# Designing a nanobody against a helix-turn-helix protein, one edit at a time

The target is a helix-turn-helix domain-containing protein from *Rhizobium*, and the binder is a nanobody, a single antibody domain that grips mainly with three loops, CDR1 to CDR3. Helix-turn-helix domains are best known for binding DNA.

Target sequence: MVFFDRSEAFLCHELVSVNYYLRGEGFDDTQSYMRPPPRLLVAARLLLGQTQTEVAADSGISAKSIFKAENGTAGIVSVEKLMRHYAAKGVSFIEPGSKQGWGIQTDFLQNDYDTESATLGQ

Starting nanobody: QVQLVETGGGLVQPGGSLKLSCAASGSLNDDTWMGWYRQAPGKQRELVATMFSDGSTDSEDSVKGRFTISRDNAKNTVYLQMNSLKPEDTAVYYCNANDPNEPVPNYWGQGTQVTVSS

Modelled complex:
Amino acid sequence: MVFFDRSEAFLCHELVSVNYYLRGEGFDDTQSYMRPPPRLLVAARLLLGQTQTEVAADSGISAKSIFKAENGTAGIVSVEKLMRHYAAKGVSFIEPGSKQGWGIQTDFLQNDYDTESATLGQ
Amino acid sequence: QVQLVETGGGLVQPGGSLKLSCAASGSLNDDTWMGWYRQAPGKQRELVATMFSDGSTDSEDSVKGRFTISRDNAKNTVYLQMNSLKPEDTAVYYCNANDPNEPVPNYWGQGTQVTVSS
Repeated sequence: MVFFDRSEAFLCHELVSVNYYLRGEGFDDTQSYMRPPPRLLVAARLLLGQTQTEVAADSGISAKSIFKAENGTAGIVSVEKLMRHYAAKGVSFIEPGSKQGWGIQTDFLQNDYDTESATLGQ
Repeated sequence: QVQLVETGGGLVQPGGSLKLSCAASGSLNDDTWMGWYRQAPGKQRELVATMFSDGSTDSEDSVKGRFTISRDNAKNTVYLQMNSLKPEDTAVYYCNANDPNEPVPNYWGQGTQVTVSS
């Protein structure tokens, strides 16, 4: 796990969907490391075609923790565990920029509308 | 489809009590979790209490000992008994139902206002 310095005030952080920094005990939610909004956690799960129970079985994260994360009441550790799980499944989150909001991308949905539509119902 | 209807909100003095009810007007299965969230002006929505299908509960620390969640599965209804109310409990209270086996698992009510003021 690698950290990149996002500014001279931080040690480092490296991109991918998962970034870490070593300060005190565990994550510090006041640092530059950003957590995706709950709607994007829902979107990631739906991109995988899974229910909360199925993510729980697949990740080892409790369904209750997934529920809390998707409803905006989870602690930072649970959100970070979900981000790591989705990254391992090919779903990553893109932090917002000055003129764009949070994003989500996959490494597996490469077909366009027409190609994807041709395989629906199979 | 499931619709959630909250009742029991209102104006109450500090130290008073209210009981909120949330009835589901559709079919809910035994795996469905039900509970209450609240949102005060200018704040994020927060968990108040949830009753999971295994009978266990989760609640905000500031309401433990004062608020009690209960559920009547025969009526598809969840209740929140609120005692020793404080001005800080003033918020819109939302009923939630969650079926973790559904891709879109959450249902929300429209909310009921609780105001604690002298």

Residues are numbered sequentially along each chain as shown, not by an antibody scheme. Structures and outcomes alike are computed, not measured, so read every binding effect as a prediction; whether any of these designs really binds is unknown.

The site on the target is mostly helical. Phe67 and Ala63 offer nonpolar surface, with the positively charged Lys64 and Lys68 close by in sequence. Gln52, Thr53 and Asn71 add polar groups, and a loop through Gly49, Gln50 and Thr51 lies next to Arg45 and Leu46.

In the starting model, the binder's Trp33 (CDR1) and Phe52 (CDR2) supply aromatic surface, Asp54 and Asp58 (CDR2) pair with Lys64 and Lys68, and CDR3 runs along Gln52, Thr53 and Arg45. Each step below tries an edit on the running best, the best design so far.

## Step 1: Asn101→Ile

Asn101 sits in the binder's CDR3, where it hydrogen-bonds to the target's Thr53. The edit swaps its polar amide for a branched, purely nonpolar side chain.

Under Asn101→Ile, the interface with the target is predicted to become much weaker, and the starting design stays the running best. The model finds no reliable placement for Ile101, so its contacts can't be read. The likely problem is a greasy side chain in a polar spot.

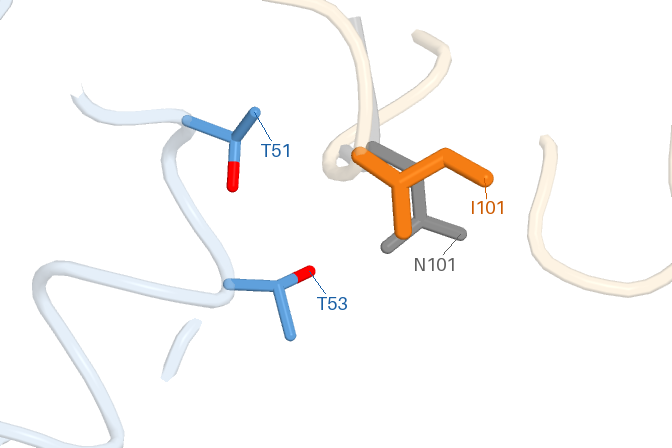
Close-up of Asn101→Ile, with the old side chain in gray, the new one in orange and the target's Thr51 and Thr53 in blue. These views use one predicted model apiece and draw its polar contacts as dashes; the text counts only contacts that most of the models share.

## Step 2: Asn96→Ala

Asn96 is at the start of CDR3 and makes only slight contact with the target's Phe67 and Asn71. Alanine trims it to a single methyl group.

Predicted outcome for Asn96→Ala: a binder likely much looser than the running best, which is unchanged. Ala96 has no dependable modeled position either. The edit removes a polar amide, but contacts as light as Asn96's don't explain so large a drop.

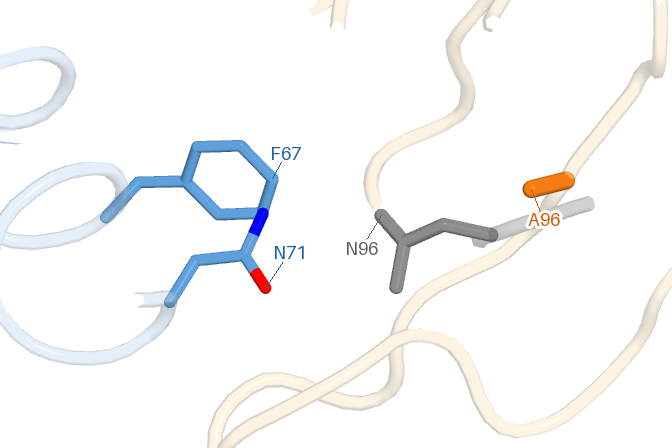
Close-up of Asn96→Ala, with the target's Phe67 and Asn71.

## Step 3: Asp54→Ser

Asp54, in CDR2, forms a salt bridge with the target's Lys64. Serine is still small and polar but carries no charge.

In the Asp54→Ser variant, the predicted interaction with the target is weakened, and the edit is not kept. Ser54 has no lasting contact with the target, and neighboring Ser56 loses its hydrogen bond to Lys64. Tyr37 gains one to Asn71, evidently not enough to compensate. The simplest reading is that Lys64 wants a negative charge opposite it.

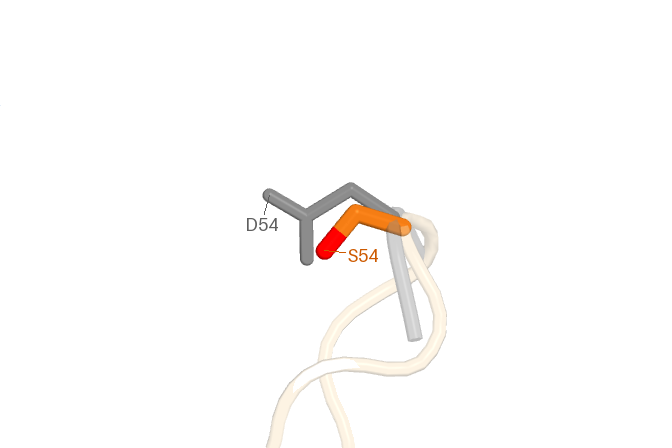
Close-up of Asp54→Ser, the old binder laid onto the new pose, with no target residue close enough to be drawn.

## Step 4: Asp54→Glu

This edit returns to Asp54 and its salt bridge with Lys64. Glutamate keeps the negative charge on a slightly longer side chain.

Applied to the running best, Asp54→Glu is predicted to favor binding, and it becomes the new running best. Glu54 keeps the salt bridge with Lys64. Tyr37 again gains a hydrogen bond to Asn71, but the weaker serine variant had that too, so it is a poor explanation. The extra length may simply suit the lysine better.

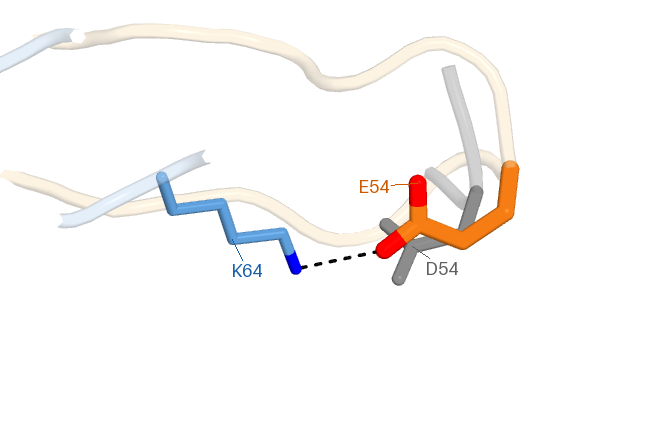
Close-up of Asp54→Glu, with the target's Lys64.

## Step 5: Asn98→Thr

Asn98, in CDR3, packs against the target's Phe67 in the running best. Threonine is a little smaller and trades the amide for a hydroxyl and a methyl.

What is modeled here is Asn98→Thr, and it appears to impair binding to the target, so Glu54 alone is carried on. Thr98 still packs against Phe67. Elsewhere, Pro103 picks up Thr51, while Tyr37 loses its packing on Thr73 and Asn106 its hydrogen bond to Asn71. The missing amide may matter, but the contacts don't settle it.

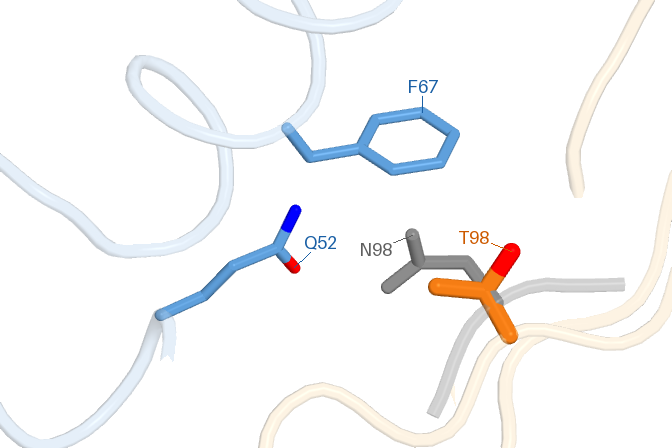
Close-up of Asn98→Thr, with the target's Gln52 and Phe67.

## Step 6: Trp33→Tyr

Trp33, in CDR1, packs on three target residues: Ala63, Lys64 and Phe67. Tyrosine is also aromatic, but smaller and with a hydroxyl group.

Under Trp33→Tyr, the interface with the target is predicted to become stronger, and Tyr33 joins Glu54 in the running best. Tyr33 is left packing on Phe67 alone, so this is a gain despite fewer contacts. The shifts at Pro103, Tyr37 and Asn106 match those of the previous step, which went the other way, so they explain neither result. A smaller aromatic ring with a polar edge may fit this mixed surface better.

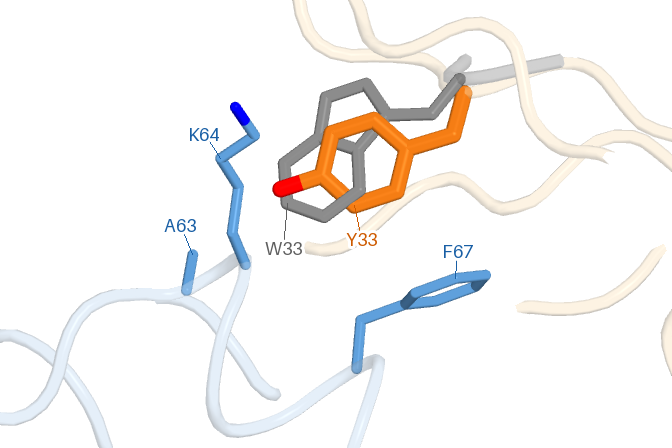
Close-up of Trp33→Tyr, with the target's Ala63, Lys64 and Phe67.

## Step 7: Asn98→Trp

Asn98 now hydrogen-bonds to the target's Gln52 as well as packing on Phe67. Tryptophan replaces it with a far larger aromatic side chain.

Predicted outcome for Asn98→Trp: a binder likely much looser than the running best, which stays as it was. Trp98 can't be placed with confidence. Bulk is the likely culprit, along with the loss of the amide.

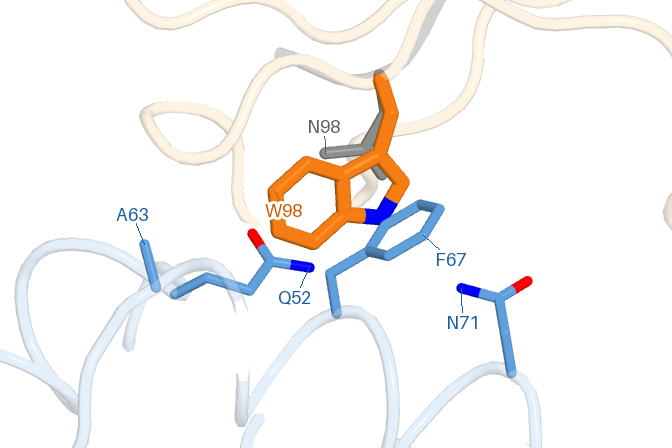
Close-up of Asn98→Trp, with the target's Gln52, Ala63, Phe67 and Asn71.

## Step 8: Ser56→Leu

Ser56, in CDR2, hydrogen-bonds to the target's Lys64. Leucine is larger and entirely nonpolar.

In the Ser56→Leu variant, the predicted interaction with the target is greatly weakened, and serine stays. Leu56 only grazes Lys64. Tyr33 gains packing on Lys64 and Pro100 on Gln52, without rescuing the design. Leucine can't hydrogen-bond through its side chain, which makes it a poor partner for a charged lysine.

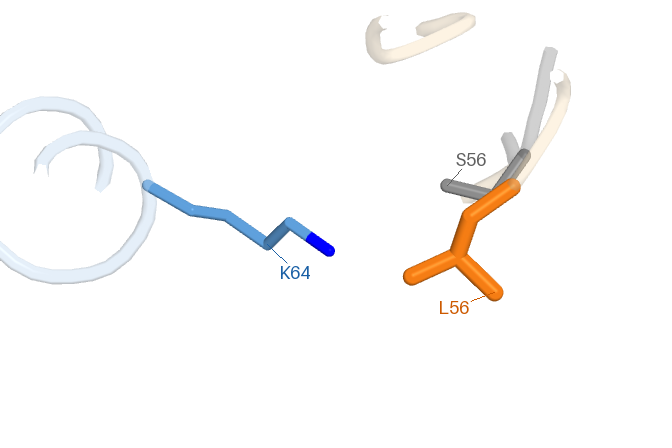
Close-up of Ser56→Leu, with the target's Lys64.

## Step 9: Glu54→Tyr

Glu54 holds the salt bridge with Lys64. Tyrosine gives up the charge for an aromatic ring.

Applied to the running best, Glu54→Tyr is predicted to disfavor binding strongly, and Glu54 is retained. Tyr54 makes no stable contact with the target, and Ser56 loses its hydrogen bond to Lys64, as it did with serine at position 54. Again, the missing negative charge is the likely reason.

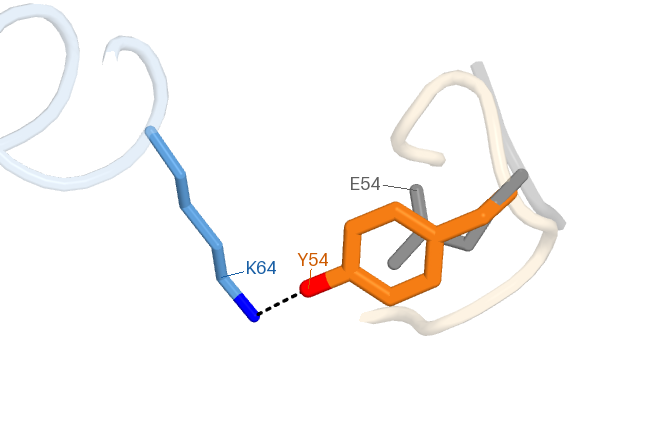
Close-up of Glu54→Tyr, with the target's Lys64.

## Step 10: Glu102→Asp

Glu102, in CDR3, lies near the target's Arg45 and Thr51 but makes only light contact with them. Aspartate keeps the charge on a shorter side chain.

What is modeled here is Glu102→Asp, and it appears to leave binding to the target about the same, so the running best does not change. Asp102 touches the same two residues just as lightly. With charge preserved and little contact to lose, a small effect makes sense.

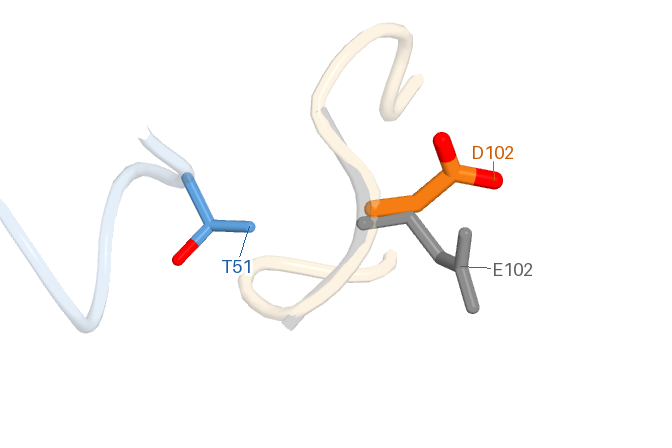
Close-up of Glu102→Asp, with the target's Thr51.

## Step 11: Phe52→Gln

Phe52, in CDR2, packs on the target's Lys64 and Phe67. Glutamine swaps the aromatic ring for a polar, uncharged chain.

Under Phe52→Gln, the interface with the target is predicted to become much weaker, and Phe52 remains. The model gives no trustworthy position for Gln52 of the binder. The likely loss is nonpolar aromatic surface against Phe67.

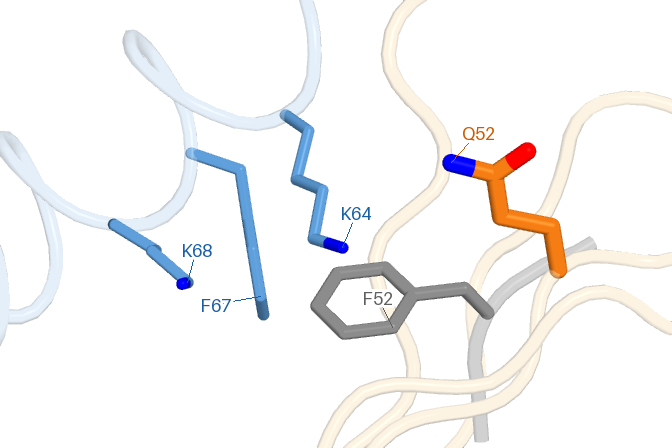
Close-up of Phe52→Gln, with the target's Lys64, Phe67 and Lys68.

## Step 12: Thr50→Ser

Thr50, at the start of CDR2, packs on the target's Phe67. Serine keeps the hydroxyl and drops one methyl group.

Predicted outcome for Thr50→Ser: a binder likely much looser than the running best, which carries on unchanged. Ser50 loses its hold on Phe67, and Pro103 no longer packs on Thr51. The missing methyl probably accounts for the lost packing, though the size of the drop is surprising for so small an edit.

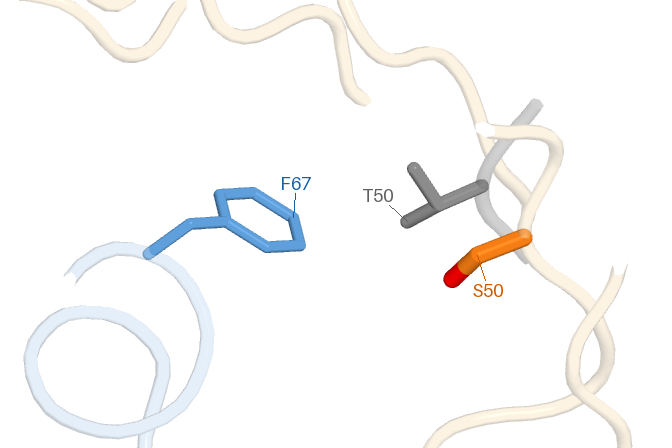
Close-up of Thr50→Ser, with the target's Phe67.

## Step 13: Tyr33→Leu

Tyr33 packs on the target's Phe67. Leucine is nonpolar too, but has neither an aromatic ring nor a hydroxyl.

In the Tyr33→Leu variant, the predicted interaction with the target is weakened, and Tyr33 is kept. Leu33 still packs on Phe67, so contact alone doesn't explain the result. Position 33 seems to prefer an aromatic side chain.

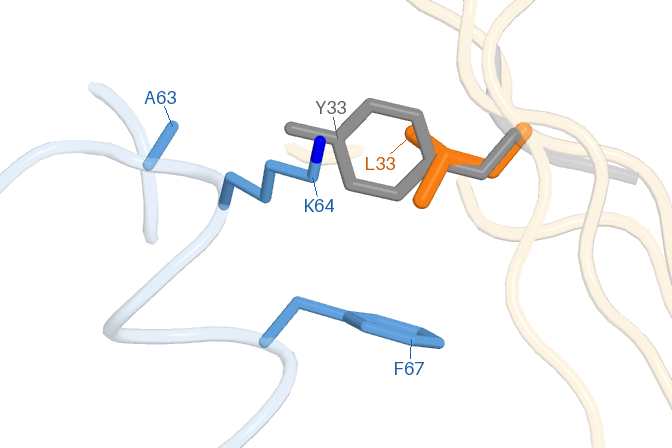
Close-up of Tyr33→Leu, with the target's Ala63, Lys64 and Phe67.

## Step 14: Glu54→Tyr with Pro103→Leu

Two edits arrive together. Glu54 holds the salt bridge with Lys64; Pro103, in CDR3, hydrogen-bonds to Arg45 through its backbone and packs on Thr51. Leucine at 103 is a larger, more flexible nonpolar side chain.

Applied to the running best, the pair is predicted to disfavor binding, and neither edit is carried forward. Tyr54 again finds no stable contact. Leu103 keeps the backbone hydrogen bond and packs on Leu46, Gly49 and Gln50. The predicted loss is smaller than with Tyr54 alone, so Leu103 may offset part of the damage from the missing charge.

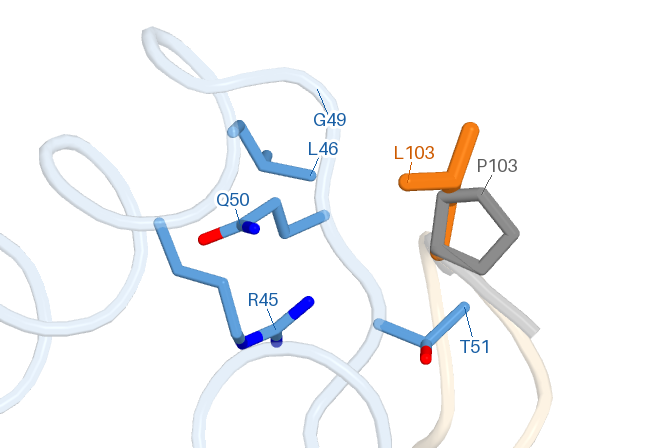
Close-up of Pro103→Leu from the double edit, with the target's Arg45, Leu46, Gly49, Gln50 and Thr51.

## Step 15: Asn101→Ser

Asn101 still hydrogen-bonds to the target's Thr53. Serine is smaller but stays polar.

What is modeled here is Asn101→Ser, and it appears to leave binding to the target roughly unaffected; the running best stands. Ser101 touches Thr51 and Thr53 only lightly and loses the hydrogen bond, while Tyr33 gains packing on Lys64. That bond alone therefore seems not to be decisive, provided the side chain stays small and polar.

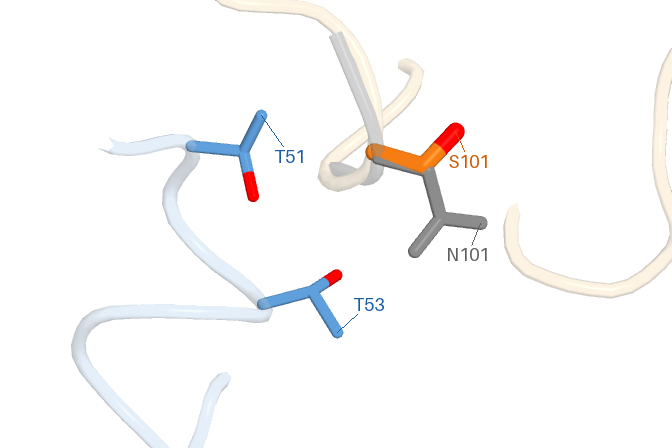
Close-up of Asn101→Ser, with the target's Thr51 and Thr53.

## Step 16: Phe52→Glu

Phe52 packs on Lys64 and Phe67. Glutamate would put a negative charge near the target's lysines, at the cost of the ring.

Under Phe52→Glu, the interface with the target is predicted to become much weaker, and Phe52 stays. No reliable position emerges for Glu52. As with glutamine, the lost aromatic surface is the likely reason, and a charge near lysines does not make up for it.

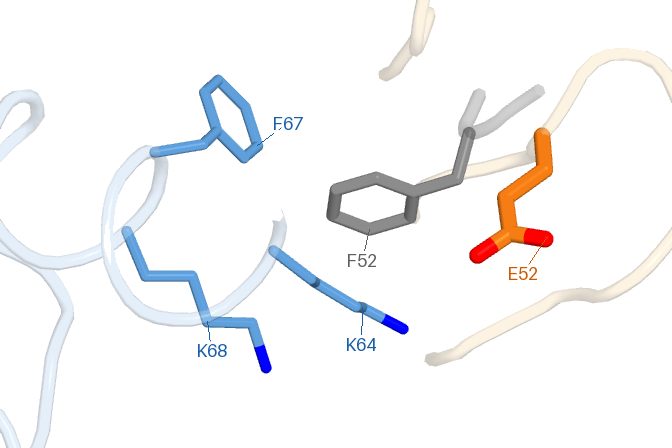
Close-up of Phe52→Glu, with the target's Lys64, Phe67 and Lys68.

## Step 17: Asn101→Val

The edit replaces Asn101, with its hydrogen bond to Thr53, by a compact, branched, nonpolar side chain.

Predicted outcome for Asn101→Val: a binder likely looser than the running best, which is retained. Val101 makes only light contact with Thr51 and Thr53, while Pro100 gains packing on Gln52. Serine touched the same residues just as lightly without a predicted loss, so valine's nonpolar character is the likelier fault.

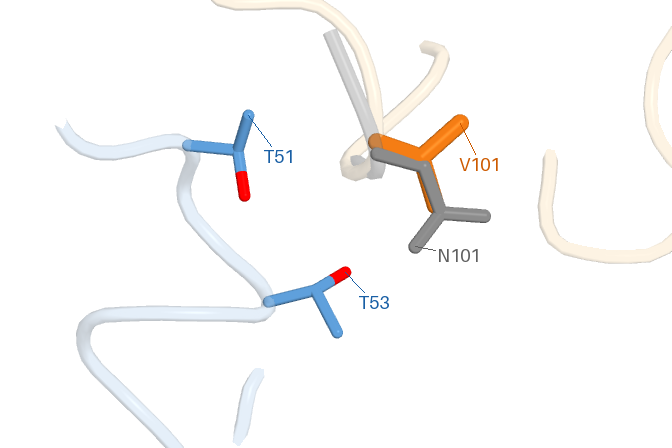
Close-up of Asn101→Val, with the target's Thr51 and Thr53.

## Step 18: Pro103→Val

Pro103 hydrogen-bonds to Arg45 through its backbone and packs on Thr51. Valine stays nonpolar but lacks proline's rigid ring.

In the Pro103→Val variant, the predicted interaction with the target is strengthened, and Val103 enters the running best. The backbone hydrogen bond remains, and packing moves to Gly49. Tyr33 now hydrogen-bonds to the backbone of Lys64, and Phe52 also packs on Lys68. A compact nonpolar side chain seems to suit this spot, and the gains elsewhere may contribute.

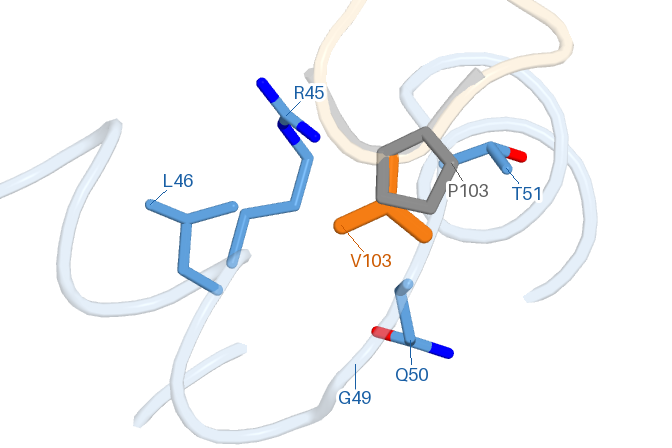
Close-up of Pro103→Val, with the target's Arg45, Leu46, Gly49, Gln50 and Thr51.

## Step 19: Asp58→Tyr with Val104→Phe

Again two edits come together. Asp58, in CDR2, forms a salt bridge with the target's Lys68; Val104, in CDR3, has no stable contact with the target. Both positions receive large aromatic side chains.

Applied to the running best, the pair is predicted to favor binding, and both edits are kept. Tyr58 gives up the salt bridge and packs on Thr73, while Phe104 packs on Leu46. The added aromatic surface probably helps, but the two were never tried apart, so neither can claim the credit.

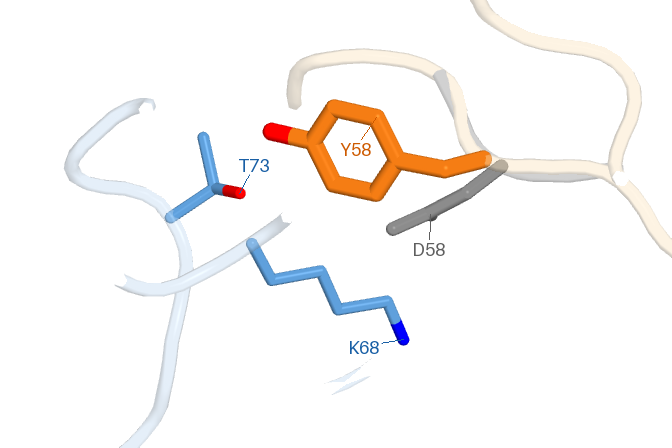
Close-up of Asp58→Tyr, with the target's Lys68 and Thr73.

## The overall best

The last running best is the overall best. It carries Trp33→Tyr, Asp54→Glu, Asp58→Tyr, Pro103→Val and Val104→Phe, and is predicted to bind far better than the starting design.

Final nanobody: QVQLVETGGGLVQPGGSLKLSCAASGSLNDDTYMGWYRQAPGKQRELVATMFSEGSTYSEDSVKGRFTISRDNAKNTVYLQMNSLKPEDTAVYYCNANDPNEVFPNYWGQGTQVTVSS

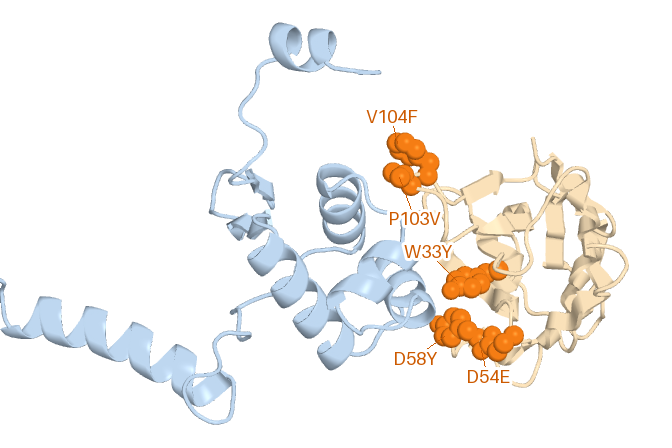
The whole final complex, with the target in pale blue, the binder in pale orange and the side chains that differ from the start as orange spheres.

## What this target wants from a binder

The predictions favor a binder that centers on the target's Phe67 and Lys64. Around Phe67, they favor an aromatic residue at binder position 33, with tyrosine ahead of both tryptophan and leucine, and phenylalanine at 52, where glutamine and glutamate both fare badly. Thr50 looks worth keeping, since even serine is predicted to cost a great deal.

For Lys64, they favor a negative charge at position 54, glutamate over aspartate, and a small polar serine at 56. Uncharged replacements at 54 and a greasy one at 56 are best avoided.

In CDR3, the predictions favor asparagine at 98, over both threonine and the much bulkier tryptophan. Position 101 wants something small and polar: asparagine and serine look equivalent, valine and isoleucine worse. Asn96 also seems important, for reasons its contacts don't show, while shortening Glu102 to aspartate changes little.

Near Arg45 and Gly49, a compact nonpolar valine at 103 is favored over proline. Aromatic residues at 58 and 104 look promising against Thr73 and Leu46, but only as a pair. That pair gave up a salt bridge with Lys68 and still came out ahead, so the charge there seems less essential than the one facing Lys64.